# Designing a minibinder against an Anaeroplasma carbonic anhydrase

The target is a carbonic anhydrase from Anaeroplasma, or possibly one domain of it. The site centers on a helix near its N-terminus, together with neighboring loops and a strand near its C-terminus.

Target sequence: MNKRIINKDLALSWLIEGNNDYMDAKQNHHGDISKEIRSHTHHHGQNPFAIIVSCSDSRVIPENIFMKGIGDLFVIRVAGNVLDDYGLASIEYALDHLDCKLIMVLGHTKCGAIGASLEGTHPSYIGLLTNHIKESIGNTMNPTLACKKNVLFEMNRIKKEVINNKEEFNDVLIVGGIYHTSTGKVQIL

Starting minibinder, 63 residues long: MEYYKVLLRDFFRLNSGQRREFAKKYFPELAGLSDEELAKLTEEEAEAYNEERAARVIREAKQ

Predicted structure:
């Protein structure tokens, strides 16, 4: 089987439909994790239809949230759903080598990294993370608005620093989402 | 195996029963078509059905 380029709007619709299934799931619902798909991707490589930039929060598991399985998503997962150079490089890799056409920056409610950034300054590597988030949220003190601003900030960084560098990336869609830990819904921004 | 673009190509090589089961699993927007209609479906027509469904799903999600 040959790799396929998945249309960006089709990819987005699959995430939305998967999240709807996730919210309505009864028991033991999940994406395809069979030995068949494991074997197929081993022999033929991955062909993810979307790039997900999400938080490391243990409640936020992209494959679960979107009811997707082995090989479906290319996930960059860092506390606070922020991007450093390795995050941006990972996005560029998936766009260029895996022909992904959809990027979602996925924030979430009750984010510890957002909360920490609102409380003040922090030492060491935690300070690196929270100072980056402070840049994204500015003077905002409302956690809900801060979460949204942080998502929009990273979307803009992806556009300026990765998408705009290559004309062939002009058809890539960048969307924002907020996962609500209470309901399981991904709110599309 | 779930590989969306391969389904369109492999879809046309399946018998009528297999096409229906494949469509139900991977392309629910085609589920209303008869076996004859499915057999005559071009890749361009299949993509048009996919695009129409995707647009509706996205629109409803943004409401």
């Amino acid at each position: 089987m040959n790799k396929r380029i998945i249309n960006k709007d089709l990819a987005l619709s699959w995430l939305i439909e998967g999240n709807n299934d996730y919210m309505d799931a009864k028991q033991n619902h999940h994406g395809d994790i069979s030995k068949e798909i494991r074997s197929h991707t081993h022999h033929h490589g991955q062909n993810p239809f979307a790039i997900i930039v999400s938080c490391s929060d243990s409640r936020v598991i992209p494959e679960n949230i979107f009811m997707k399985g082995i090989g479906d998503l290319f996930v960059i997962r860092v506390a606070g759903n922020v991007l450093d150079d390795y995050g941006l490089a990972s996005i560029e890799y998936a766009l260029d080598h895996l022909d992904c056409k959809l990027i979602m920056v996925l924030g979430h409610t009750k984010c510890g990294a957002i909360g920490a950034s609102l409380e003040g300054t922090h030492p060491s590597y935690i300070g690196l993370l929270t100072n980056h988030i402070k840049e994204s949220i500015g003077n905002t003190m409302n956690p809900t608005l801060a979460c949204k601003k942080n998502v929009l900030f990273e979307m803009n960084r992806i556009k300026k620093e990765v998408i705009n560098n290559k004309e062939e990336f002009n058809d890539v869609l960048i969307v924002g989402g907020i996962y609500h830990t209470s309901t399981g819904k991904v709110q599309i921004l | 195996m779930e590989y969306y673009k391969v389904l369109l190509r492999d879809f046309f090589r399946l018998n009528s029963g297999q096409r229906r089961e494949f469509a139900k699993k991977y392309f629910p927007e085609l589920a209303g078509l008869s076996d004859e209609e499915l057999a005559k479906l071009t890749e361009e027509e299949a993509e048009a059905y996919n695009e129409e469904r995707a647009a509706r799903v996205i629109r409803e999600a943004k409401q």

Every structure and binding outcome here is a computational prediction, and none comes from an experiment.

In the starting model, the binder's fourth helix lies against the target helix. Binder R53 forms a salt bridge with target E17, while binder A54, V57, I58 and A61 cover a patch made of target D9, L10, L12, S13, I16 and E17. Binder K62 rests against target I188, and Y4, in the binder's N-terminal loop, meets target W14. Each trial modifies the working design, meaning the best one so far, and is compared with it.

1. What does K5R do in the binder's N-terminal loop? It is predicted to impair binding. The original lysine only grazes target R4, and with arginine the binder cannot be placed reliably on the target. Both side chains are positive, and the contacts do not explain the loss.

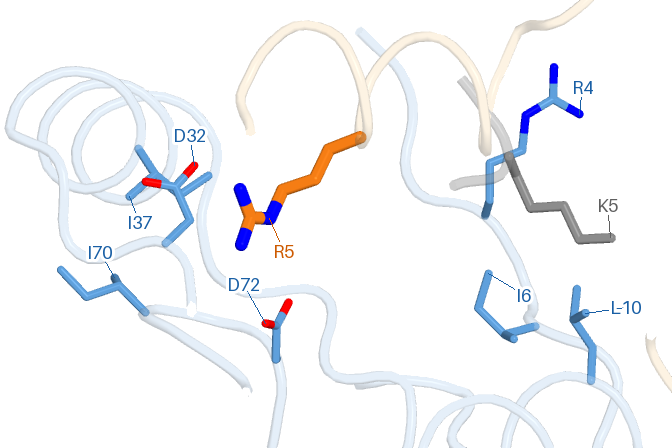
K5R with target R4, D32 and D72, showing the old side chain in gray, the new one in orange and target residues in blue. Throughout, dashed lines are the polar contacts of just the one model drawn; the text goes by what most predictions agree on, which may be fewer bonds.

2. How does the triple loop substitution M1V/Y4M/K5D fare? It underperforms in silico. Beforehand, binder M1 has no lasting contact, Y4 lies against target W14, and K5 brushes target R4. The variant's position is uncertain. Losing the aromatic ring beside W14 may matter, but that cannot be separated from the charge reversal or the new valine.

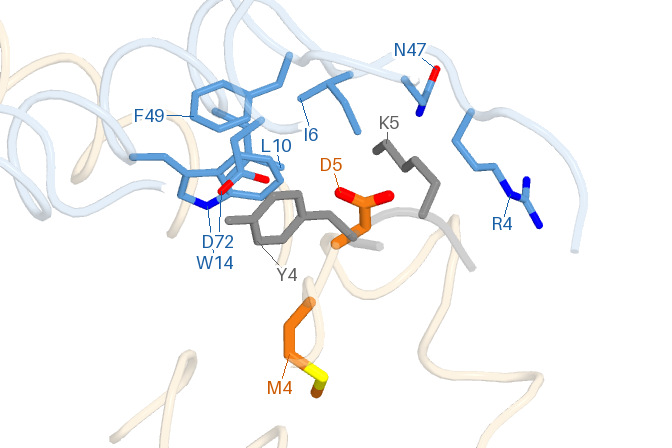
Y4M/K5D, shown with target R4, W14, F49 and D72.

3. What about Y4L on its own? This variant is predicted to bind worse, and it has no dependable binding geometry. Leucine is hydrophobic but lacks the flat ring that tyrosine presents to target W14. Together with the methionine in trial 2, this suggests that the starting arrangement prefers an aromatic residue here.

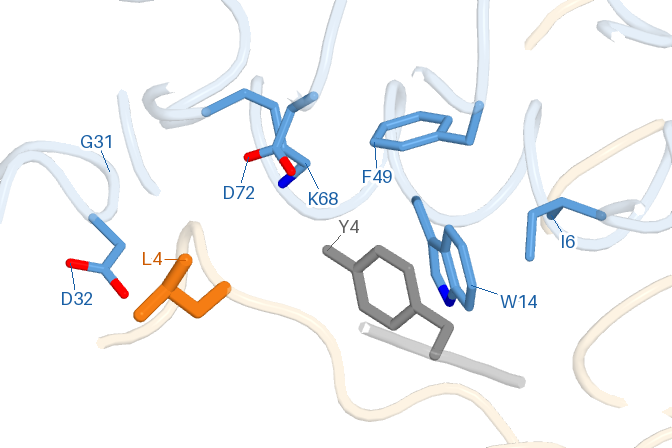
Y4L among target W14, G31, D32 and F49.

4. Does M1Q, at the very tip of the binder, make a difference? It is predicted to be harmful. Methionine has no steady partner on the target, yet the more polar glutamine leaves the complex poorly defined. The contacts offer no reason why.

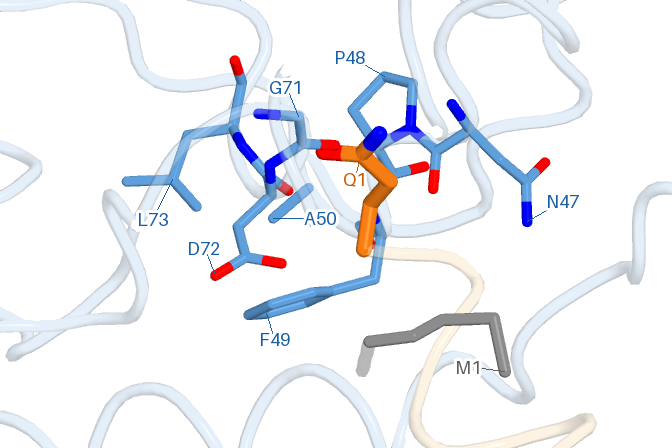
M1Q, with target N47, F49 and D72 in view.

5. Over on the fourth helix, what is the effect of A61E? The substitution is predicted to impair binding. Alanine sits against target I16, whereas the glutamate variant finds no convincing placement. A longer, charged side chain is probably a poor match for that hydrophobic neighbor.

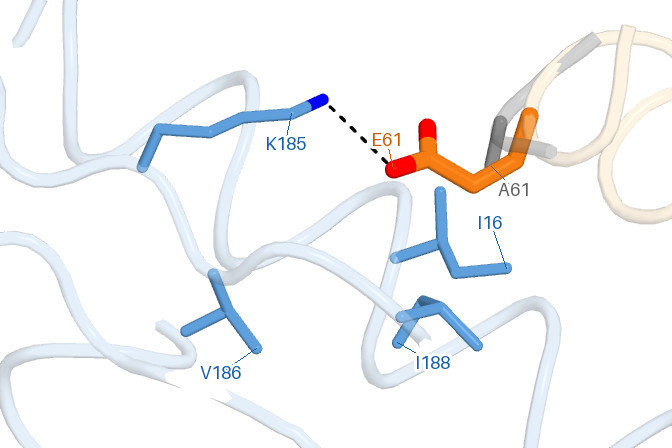
A61E with target I16, K185 and I188.

6. How does the same helix respond to I58F? The design is predicted to bind far worse. Binder I58 fits against target D9 and L12, and with phenylalanine no reliable complex emerges. Both residues are hydrophobic, so the likely difficulty is the size and shape of the ring.

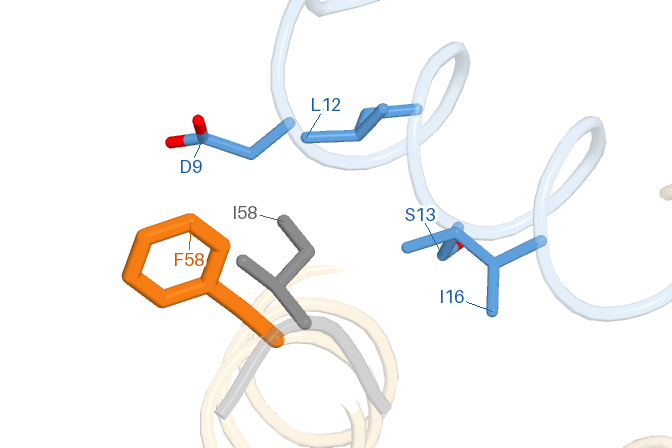
I58F alongside target D9, L12, S13 and I16.

7. And what happens with a smaller residue there, I58T? It also underperforms in silico by a wide margin, with no trustworthy placement. Threonine keeps isoleucine's branching near the backbone but offers target L12 less hydrocarbon and adds a hydroxyl. These two trials suggest that the position depends on both shape and hydrophobicity.

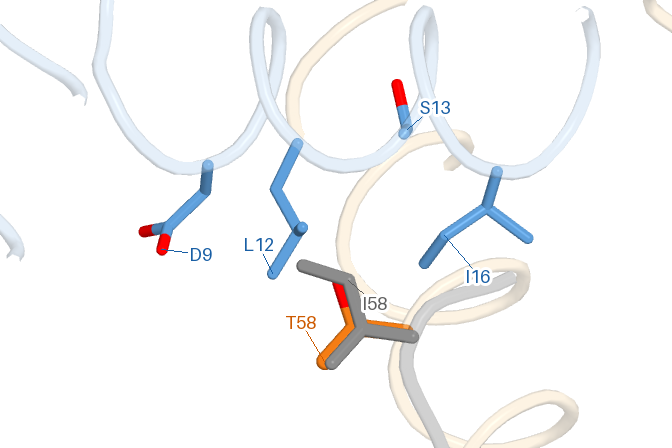
I58T alongside target D9, L12, S13 and I16.

8. What comes of changing loop and helix together with E2Q/Y3F/A61S? The combination is predicted to be harmful. In the working design, E2 skims target D32 and D72, Y3 has no stable contact, and A61 touches target I16. The variant's contacts are too uncertain to read. A polar serine beside I16 could be costly, although this trial does not isolate it. The starting sequence is still the working design.

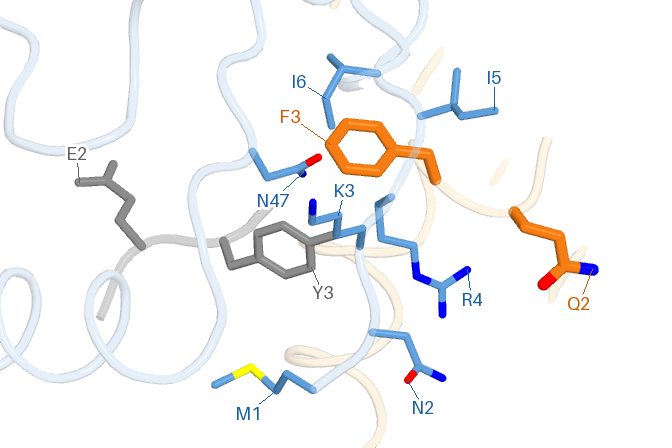
E2Q/Y3F, shown with target K3, R4, I6 and N47.

9. What if E2K/K5R/L7D rearranges the charges along the loop? This variant is predicted to bind far better and becomes the working design. The binder shifts, and positions that had faint contacts or none now engage. Binder K2 hydrogen-bonds to target H29. Binder R5 lies against target W14 and F49, hydrogen-bonds to the backbone of N47 and forms a salt bridge with D72. Binder D7 pairs with target R4 and touches W14. Elsewhere, the backbone of binder V6 hydrogen-bonds to target W14, while target R4 gains contact with binder R9 and a salt bridge with binder D10. Binder Y4 leaves target W14, and binder K62 leaves target I188. Better charge matching plausibly drives the gain, but no single substitution can take the credit. K5R alone is unfavorable in trial 1, so its effect appears to depend on its neighbors.

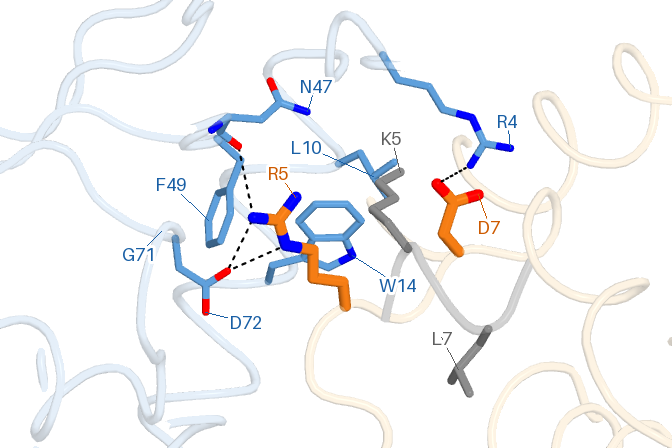
K5R/L7D with target R4, W14, N47, F49 and D72.

10. How does D10F, in the binder's first helix, turn out? It is predicted to be very harmful. Aspartate forms a salt bridge with target R4, which phenylalanine cannot do, and the variant has no well-defined position. Acidic partners for R4 seem important to this arrangement.

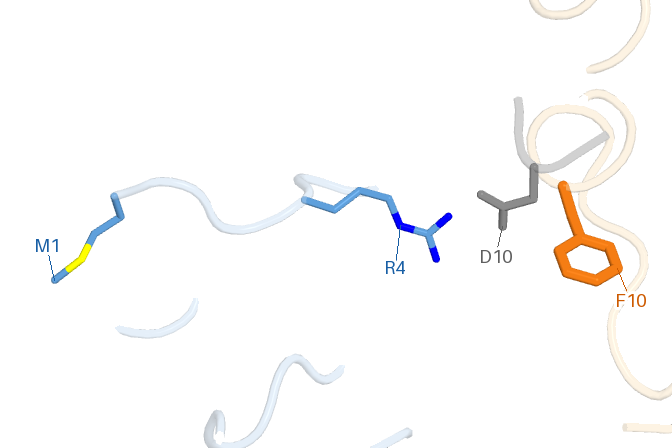
D10F with target M1 and R4.

11. What does one extra carbon, from V57I, do on the fourth helix? It is predicted to improve binding, and it is carried forward. Isoleucine meets the same target residues as valine, S13, I16 and E17, and may fill the space between the helices more fully. Binder K2 also gains a salt bridge with target D21, so the benefit need not be entirely local.

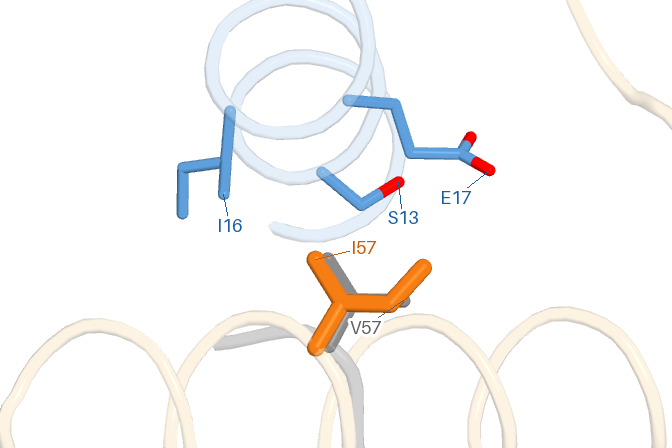
V57I with target S13, I16 and E17.

12. Back in the loop, does K2H change anything? It is predicted to be harmless, scoring about level with the working design, which keeps its lysine. That lysine rests against target D21 and forms a salt bridge with it, while histidine makes a hydrogen bond to the same residue. One polar contact apparently stands in for the other.

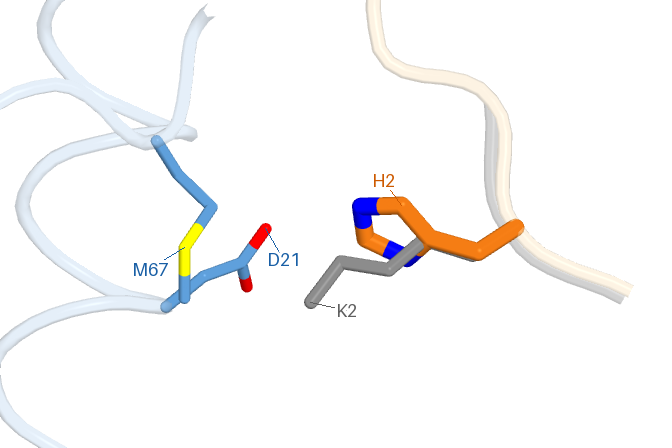
K2H with target D21 and M67.

13. Where does R5W/V6L/R9E leave the design? It underperforms in silico, and the binder shifts. Tryptophan at position 5 touches target R4 and W14 but lacks arginine's links to target D72, N47 and F49. Binder L6 loses the backbone hydrogen bond to target W14. Binder E9 makes no steady contact, although its charge would seem to suit target R4 better than that of the arginine it replaces. Binder K2 also loses its salt bridge to target D21, and binder Y4 leaves target H30 and G31, while binder A54 gains contact with target L10. The disrupted loop network is the likely cost, though no one substitution can be blamed.

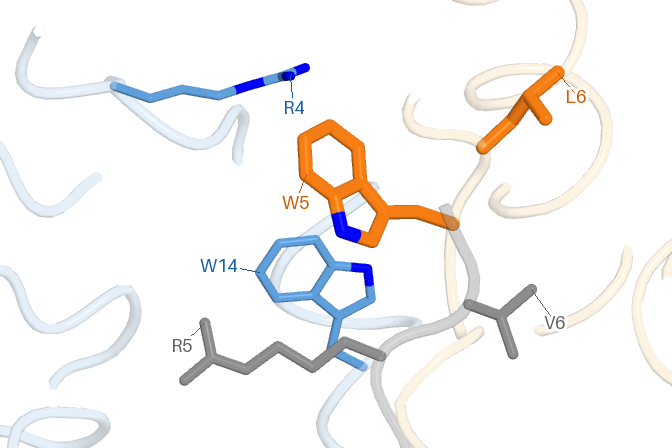
R5W/V6L with target R4 and W14.

14. What is the result of D7P/I58P/K62L? The variant is predicted to bind much worse and cannot be positioned with any certainty. It removes the salt bridge from binder D7 to target R4, along with the I58 side chain that meets target D9, L12 and I16. Binder K62 has only a glancing contact with target I188 to lose. Proline may also distort the fourth helix because it lacks a backbone NH, but these effects are not separated here.

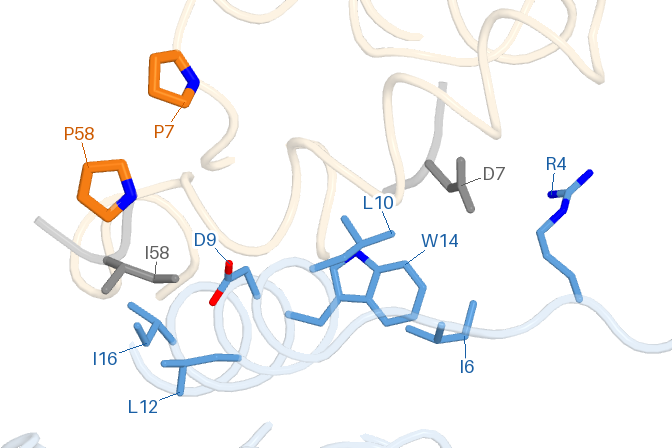
D7P/I58P, shown with target R4, D9, L12 and I16.

15. How does R9M play out in the first helix? It outperforms the working design in silico and is kept. Binder R9 lies against target R4, bringing positive charges together, and methionine preserves that contact without the charge. Binder E47 now forms a salt bridge with R4 as well. Meanwhile, binder K2 loses its salt bridge to target D21, and binder Y4 and R5 lose their hydrogen bonds to the backbones of target H30 and N47. Relieving repulsion while keeping contact is the likely benefit. The glutamate in trial 13 also removes the positive charge, but it loses the contact and comes with other changes.

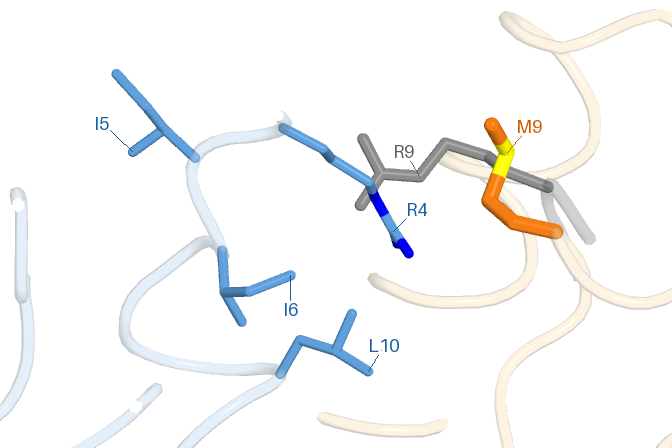
R9M with target R4, I5, I6 and L10.

16. What follows from V6G/E47Q/K62P? The set is predicted to impair binding severely. Glycine keeps the backbone hydrogen bond to target W14, but Q47 gives up the salt bridge and only brushes target R4 and N7. Where binder K62 rests on target I188, proline just reaches target K185. The binder shifts, so that its Y4 leaves target G31, D32 and K68, its Y3 meets target H29 and M67, and its R5 comes close to the like-charged target R4. A lost charge pair, a more flexible loop and a disturbed helix end could all contribute.

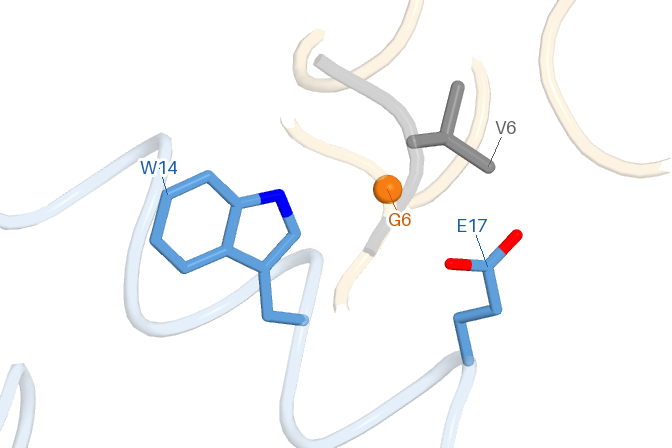
V6G with target W14 and E17.

The best design overall comes from trial 15. It carries E2K/K5R/L7D/R9M/V57I, has a confidently modelled interface and is predicted to bind far better than the start.

Final sequence: MKYYRVDLMDFFRLNSGQRREFAKKYFPELAGLSDEELAKLTEEEAEAYNEERAARIIREAKQ

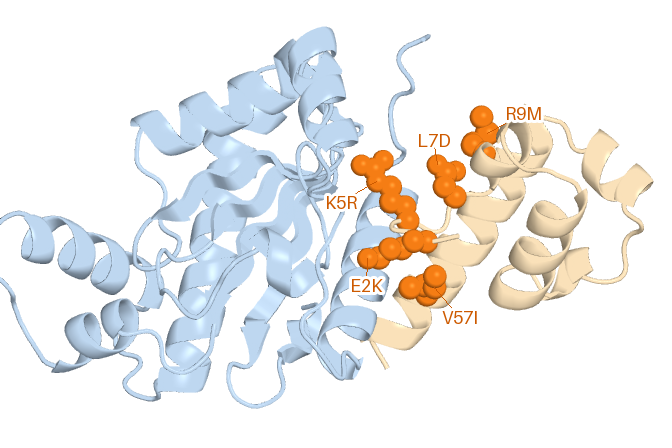
The whole final complex, with the target in pale blue, the binder in pale orange and side chains that differ from the start as orange spheres.

Against this target, the predictions favor a helix with closely fitted aliphatic side chains. Binder A54, I57, I58 and A61 cover target D9, L12, S13, I16 and E17, with isoleucine preferred over valine at 57. Around them, binder R53 pairs with target E17, binder N50 meets target L10, and binder K62 rests on target I188.

They also favor a loop that complements the target's charges. Arginine at binder position 5, accompanied by K2 and D7, lies against target W14 and F49 and pairs with D72. The backbone of binder V6 hydrogen-bonds to target W14, and binder Y4 contacts target G31, D32 and K68. Target R4 is best served by acidic residues at binder positions 7, 10 and 47, with a neutral methionine at 9. Position 2 accepts lysine or histidine about equally.

The changes to avoid, by these predictions, are an aromatic or small polar residue at 58, glutamate at 61, a positive charge beside target R4, and removal of the acids around it. Combinations that put proline in the fourth helix or replace R5 and V6 together also fare poorly.